# Side-chain requirements for an antibody against a Flavobacterium DUF7683 domain

The site on this DUF7683 domain-containing protein from Flavobacterium posed a mixed chemical problem. Its strands and loops placed aromatic rings beside acidic and basic side chains, so an antibody Fv had to cover nonpolar surface while accommodating both kinds of charge.

Target sequence: MIVREIAIYQKEGDKYIKSFEIDLSAEKLINILNVDTDKDPNVYMVYAINKAQFLQLQKLIPNLKEINFENVELFYECFQTK

Starting Fv: VH: QVQLQESGPGLVKPSETLSLTCTVSGGKLLVPGEYRGWIRQPPGKGLEWIGSIDSREIPSYNPSLKSRVTISVDTSKNQFSLKMNSMTAADTAVYYCARLLRYYTPGSPDPRNLYIDYWGQGTLVTVSS VL: QSALTQPPSVSGAPGQRVAISCTGSSANIGAGYAVHWYQQLPRTAPKLLIYGNTKRASGVPDRFSGSQSGTSASLVITGLQPEDEADYFCQSYDDDLDAQVFGTGTKVTVL

Predicted complex (target, then binder):
Amino acid sequence: MIVREIAIYQKEGDKYIKSFEIDLSAEKLINILNVDTDKDPNVYMVYAINKAQFLQLQKLIPNLKEINFENVELFYECFQTK
Amino acid sequence: QVQLQESGPGLVKPSETLSLTCTVSGGKLLVPGEYRGWIRQPPGKGLEWIGSIDSREIPSYNPSLKSRVTISVDTSKNQFSLKMNSMTAADTAVYYCARLLRYYTPGSPDPRNLYIDYWGQGTLVTVSS
Amino acid sequence: QSALTQPPSVSGAPGQRVAISCTGSSANIGAGYAVHWYQQLPRTAPKLLIYGNTKRASGVPDRFSGSQSGTSASLVITGLQPEDEADYFCQSYDDDLDAQVFGTGTKVTVL
């Protein structure tokens, strides 16, 4: 089973805060995250999320509407679970 | 360029606790997709994975050592550490800190597919009275 | 008994080809876990040579190549050079041991 997540870290000190599962297709993520599809066609790698990308994702993901981007670092992550 | 440097005592008495620290320079300690780990090598012998810790501070330990091993992080010092209780002569080895990365395949992002992309220089720990 | 077994030594003259096997099982390589390879020069730390069965680490010459088939993997060195004299270790994950596992190691001697 593939789980796609947004992970939230402190901007200062690198501490992990929380993560949550997202339900976006690889095709949507490729466009938003500027994925190199030759290297990562299924969007399995880790991507740091910049402000412009955050604003795009915020429109699609309700959980991001409460996030103050200036206080955190955001990452896209993907895991295989058993 | 990320660099790893082990520090700690070179000599430990039997039954005592080993405490090693790895200082990360040239980069952040907790990075998604990266793991911090410890590997050891008895003199003239092979390599043994002790354990690793992910960017969410979740450790994984070699089950053969798990009962006496703790890996932890200190983000304020950009360091991670190894503690190993109840040391014996069989624990004499060179201890390496390491950065491990997930290997991604088109078919699977399995978090157990790890490789070591950077090794510290290693530090010899001798267990002797 | 080791989860990944390698020949203790191989040797070749400069310019020759040597191959190092890494024999695993259905619990590791045969379960689909990739094989990674490390070179350890005398009295130094290991360093990454090959990852993901076949991919060369940055700066590794193309005379090093890796492959995997079934429950085994192989590292091949073509055009053997004196600086290739080192110990070589394979590594993967093992489902039965719940651990990252290393091969028994192979000493390459350049004649």

All structures and changes in binding were computed, and none was confirmed by measurement. Residues were numbered sequentially along each chain, not by an antibody convention. Each candidate was made from, and compared with, the best design so far, termed the incumbent.

1. When heavy-chain P32->L + S108->I + P109->R was modeled, the complex was greatly destabilized. In CDR-H1, P32 had rested against target Y9, F75 and E77. In CDR-H3, S108 had hydrogen-bonded to target Q80, while P109 lay against target I2, Y44, C78, F79 and Q80 and formed a backbone hydrogen bond with the last. The candidate could not be placed reliably, and the swaps could not be judged separately.

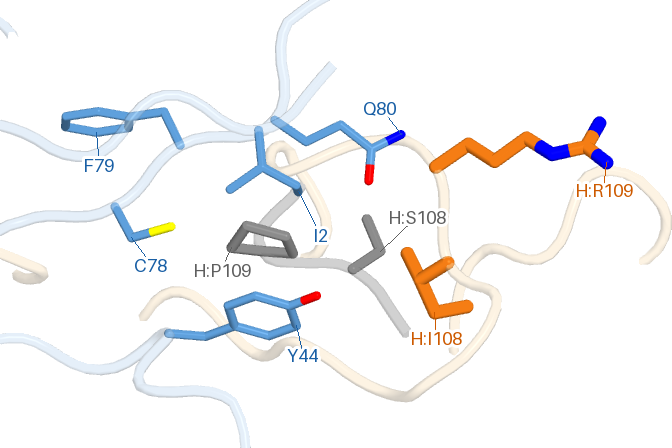
Heavy-chain P109->R and S108->I laid onto the earlier pose near target Y44, F79 and Q80, with old side chains gray, new ones orange and target residues blue. In every panel, a dashed line is a polar contact in that particular model; a bond that most other predictions lack is treated as absent in the text.

2. Heavy-chain R56->F, in CDR-H2, sharply lowered predicted affinity. The arginine had formed salt bridges with target E5 and E77, hydrogen-bonded to S19 and lain against Y16 and F79. Phenylalanine could offer packing but no charge or hydrogen-bond donor, which probably explained why no dependable pose emerged.

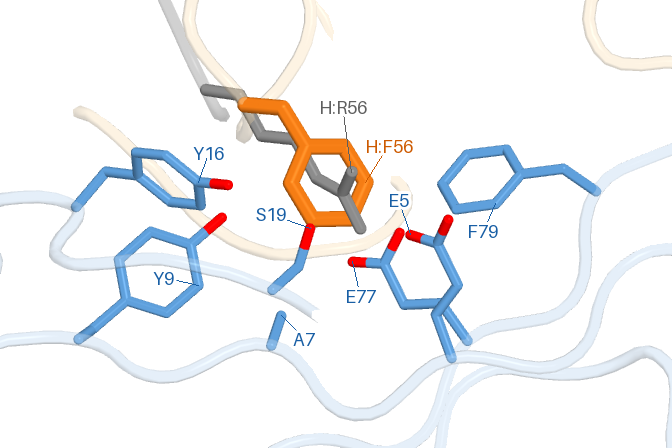
Heavy-chain R56->F with target E5, Y16, S19, E77 and F79.

3. When heavy-chain R56->L was introduced, predicted binding was severely weakened, again without a credible pose. Aliphatic and aromatic replacements thus fared alike, suggesting that the target's glutamates needed a positive partner here.

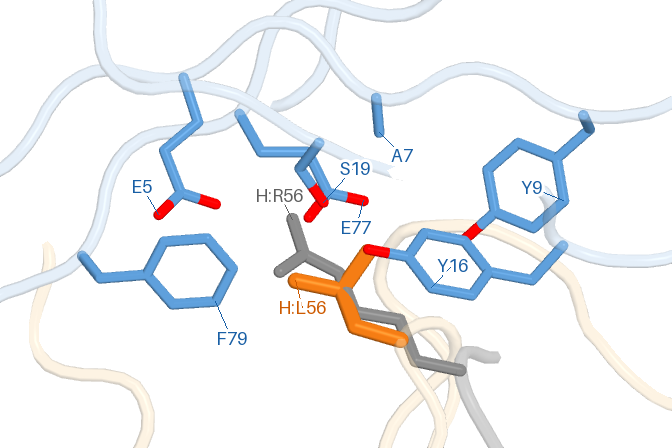
Heavy-chain R56->L with target E5, Y16, S19, E77 and F79.

4. The model suggested that heavy-chain G33->S + S55->F + Y104->W greatly hindered recognition. G33 had grazed target V46 and E77, S55 had packed against and hydrogen-bonded to target Y9, and Y104 had covered target Y44 and M45. Every swap added bulk, so crowding was plausible, but the pose was too uncertain to locate any clash.

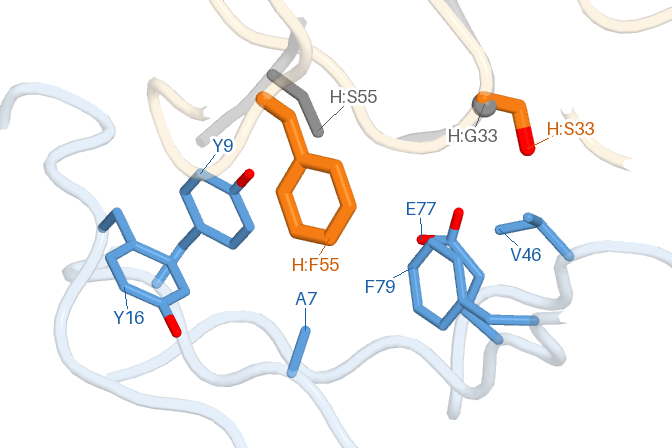
Heavy-chain S55->F and G33->S with target Y9, V46 and E77.

5. Heavy-chain S55->E weakened predicted binding. The glutamate still touched target Y9 but lost the serine's hydrogen bond and brought negative charge close to target E77. Heavy-chain P32 also lost contact with E77. Repulsion between the carboxylates was a likely cause.

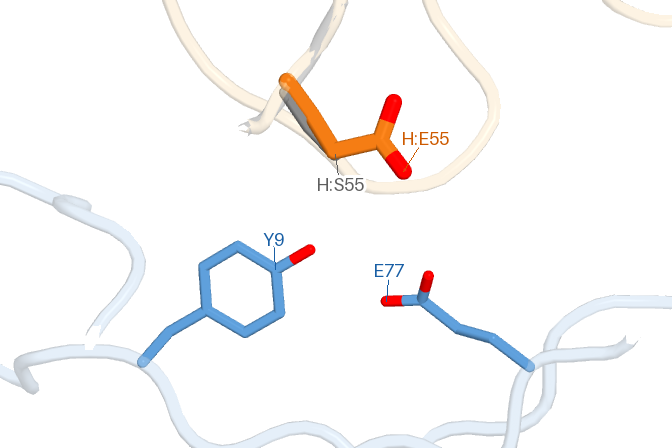
Heavy-chain S55->E with target Y9 and E77.

6. The heavy-chain S55->G + T105->I + G107->M mutant was expected to bind about as well as the incumbent, which was retained. G55 hydrogen-bonded to target Y9 through the backbone, perhaps compensating for the missing hydroxyl. I105 and M107 only skimmed target Y44, as their predecessors had, with M107 also brushing N42. Heavy-chain R56 lost its bonds to target S19 and E77 at no evident net cost.

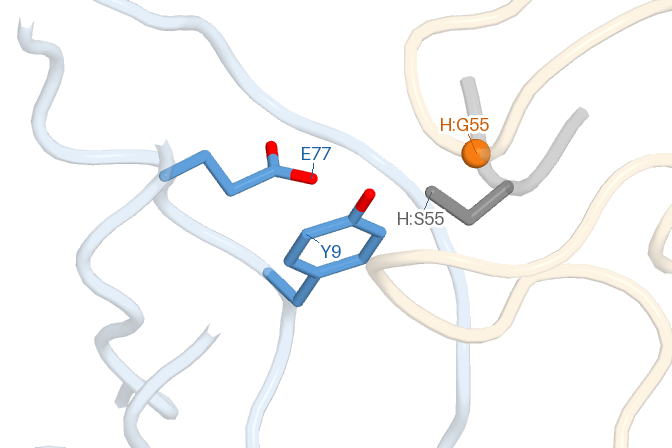
Heavy-chain S55->G with target Y9 and E77.

7. When heavy-chain P32->L was modeled alone, the complex was greatly destabilized, and no trustworthy pose remained. Proline's compact ring probably both fitted against target Y9, F75 and E77 and constrained CDR-H1 in a way leucine could not. This swap could by itself have accounted for the first candidate's result, leaving the effects of the other two unknown.

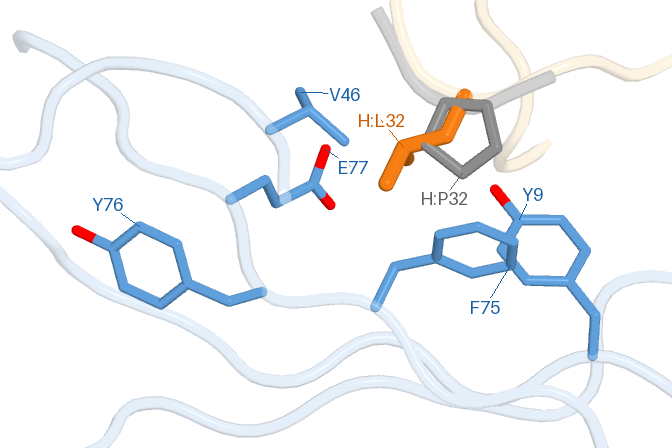
Heavy-chain P32->L with target Y9, V46, F75 and E77.

8. Heavy-chain Y104->F raised predicted affinity, and this candidate became the incumbent. The ring stayed against target Y44 and M45, while heavy-chain P111 gained packing on target F79 and heavy-chain S55 a backbone hydrogen bond to Y9. Removing the hydroxyl may have suited this largely nonpolar patch.

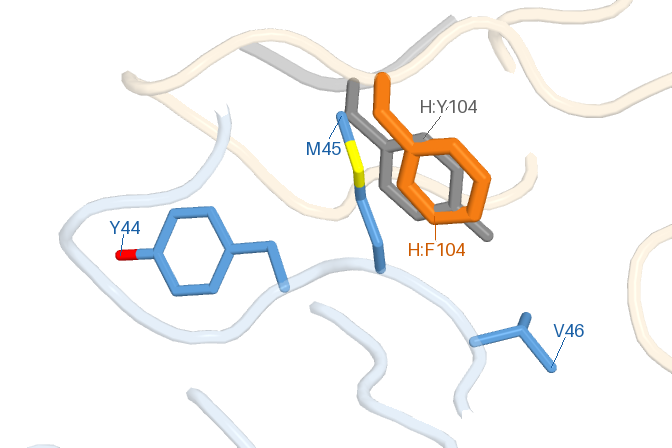
Heavy-chain Y104->F with target Y44, M45 and V46.

9. When heavy-chain V31->I was introduced, predicted binding was essentially unchanged, and the swap was not kept. Neither residue made lasting contact with the target from this CDR-H1 position, so the extra carbon apparently had nothing to engage.

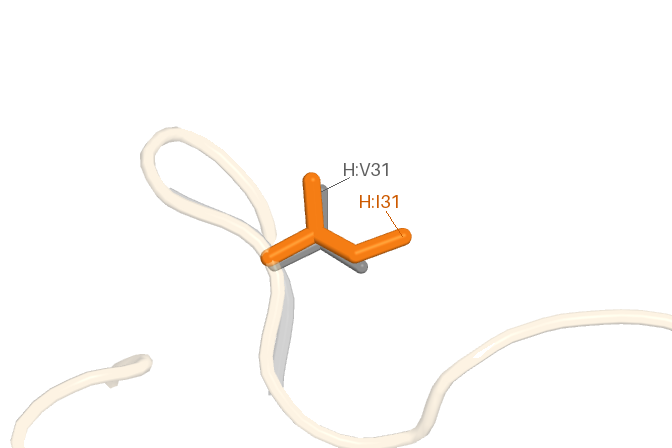
Heavy-chain V31->I, with no target residue close enough to be drawn.

10. The model suggested that heavy-chain L30->H had little effect on recognition. Histidine packed against target Y9 and D14, which leucine had only grazed in the incumbent, but the backbone hydrogen bond from heavy-chain S55 to Y9 disappeared. These changes may have offset each other, and leucine was retained.

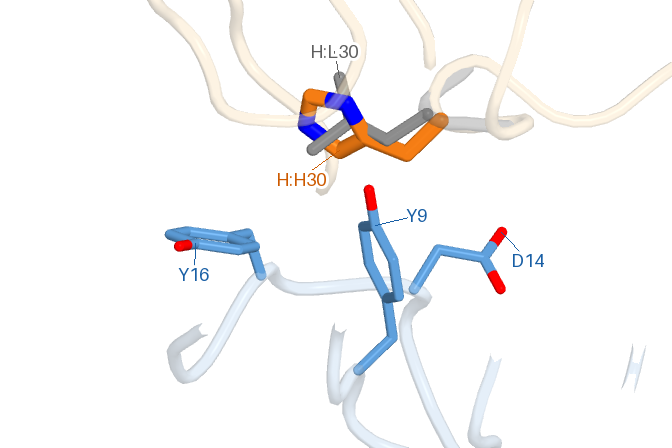
Heavy-chain L30->H with target Y9, D14 and Y16.

11. Heavy-chain R36->W improved predicted binding and was carried forward. Neither side chain touched the target consistently. Heavy-chain L30 gained packing on target K15, while heavy-chain S55 lost its backbone hydrogen bond to Y9. The contacts did not readily explain the gain, although tryptophan might have supported the loops from within the antibody.

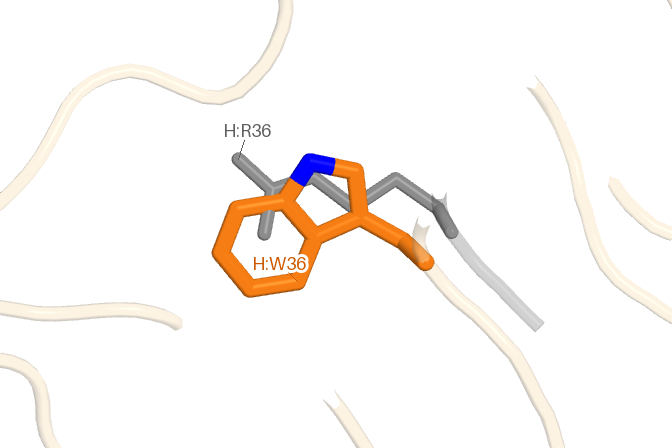
Heavy-chain R36->W, with no target residue close enough to be drawn.

12. The heavy-chain G107->E mutant was expected to bind much as the incumbent did, and was set aside. Like glycine, the glutamate made only glancing contact with target Y44. A salt bridge appeared between light-chain D98 and target K82 but brought no clear benefit.

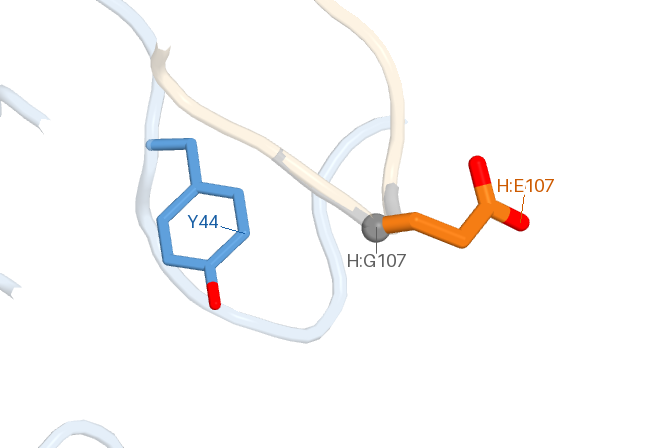
Heavy-chain G107->E with target Y44.

13. When heavy-chain T105->S + G107->E + light-chain K55->N was modeled, the complex was stabilized, and all three swaps entered the incumbent. Heavy-chain positions 105 and 107 remained at the fringe of target Y44, and light-chain position 55, in CDR-L2, had no persistent target contact before or after. Light-chain D98 again paired with target K82, while heavy-chain P106 lost its packing on target P41 and its backbone hydrogen bond to N42. Since G107->E alone had been neutral, the gain presumably required at least one other swap, but the contacts did not reveal which.

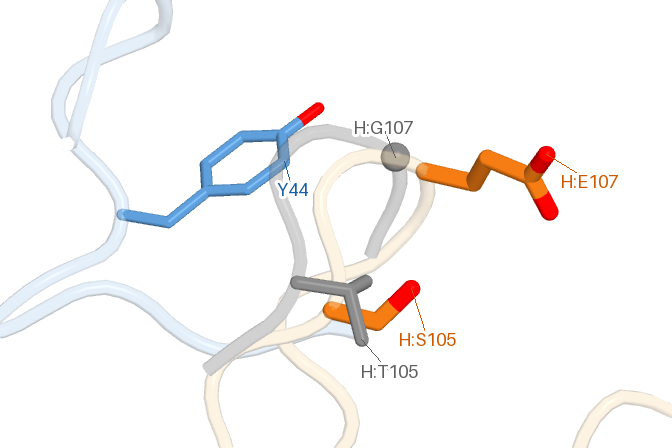
Heavy-chain T105->S and G107->E with target Y44.

14. Heavy-chain F104->T lowered predicted affinity and was discarded. Phenylalanine by then reached target V46 as well as Y44 and M45, whereas threonine missed V46. The packing of heavy-chain R102 on target F79 and the light-chain D98 salt bridge were also lost. Heavy-chain R102 gained a hydrogen bond to the target Y44 backbone and P106 recovered its contacts, but these apparently could not replace a broad nonpolar ring.

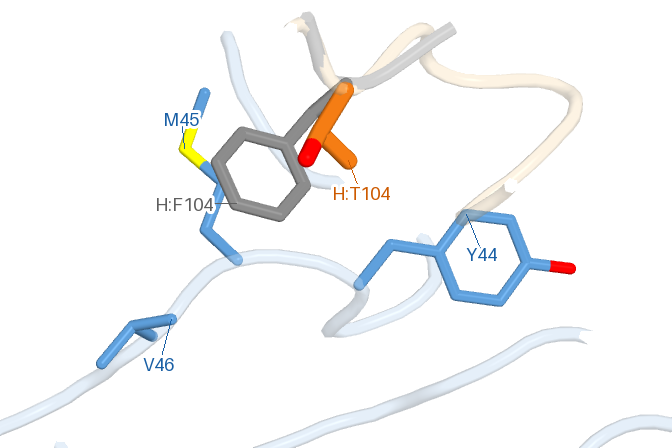
Heavy-chain F104->T with target Y44, M45 and V46.

15. When heavy-chain P111->L was introduced, predicted binding was weakened, so proline was kept. Leucine still lay against target F79, but heavy-chain R102 and P109 no longer did, and heavy-chain R112 lost its packing on target K82. Although heavy-chain P106 regained its contacts, the pattern suggested that proline had held CDR-H3 in a shape that set several residues against F79.

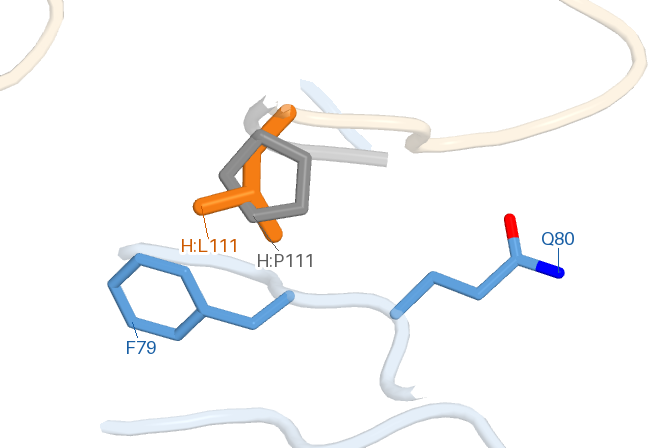
Heavy-chain P111->L with target F79 and Q80.

The best design overall was the thirteenth candidate, carrying heavy-chain R36->W + Y104->F + T105->S + G107->E + light-chain K55->N. It was predicted to bind far better than the starting Fv, with a confidently modeled interface.

Final Fv: VH: QVQLQESGPGLVKPSETLSLTCTVSGGKLLVPGEYWGWIRQPPGKGLEWIGSIDSREIPSYNPSLKSRVTISVDTSKNQFSLKMNSMTAADTAVYYCARLLRYFSPESPDPRNLYIDYWGQGTLVTVSS VL: QSALTQPPSVSGAPGQRVAISCTGSSANIGAGYAVHWYQQLPRTAPKLLIYGNTNRASGVPDRFSGSQSGTSASLVITGLQPEDEADYFCQSYDDDLDAQVFGTGTKVTVL

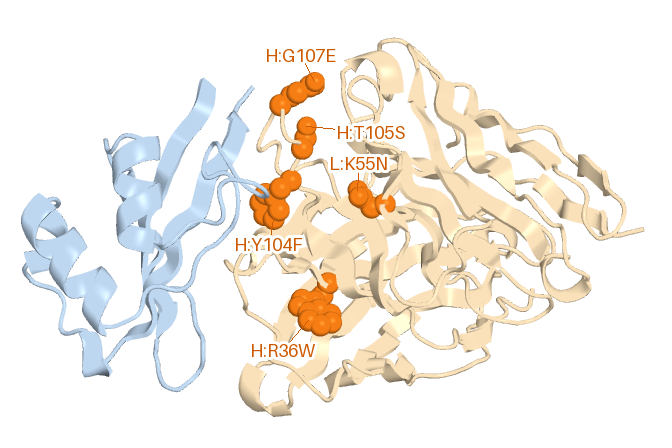
The final complex, with the target pale blue, the binder pale orange and side chains that differ from the start as orange spheres.

The predictions favored a heavy chain with arginine at 56 for target E5 and E77, proline at 32 against target Y9 and F75, phenylalanine at 104 over target Y44, M45 and V46, and proline at 111 beside target F79. Position 55 appeared best kept small and uncharged, with a hydrogen bond to target Y9. Heavy-chain S108 and P109 engaged target Q80, and heavy-chain K28 and E57 supplied further salt bridges, although none was tested individually. Away from the main contacts, the models preferred heavy-chain W36 and, as a group, heavy-chain S105 and E107 with light-chain N55. On the heavy chain, they disfavored nonpolar replacements for R56, an acid at 55, threonine at 104 and leucine in place of P32 or P111.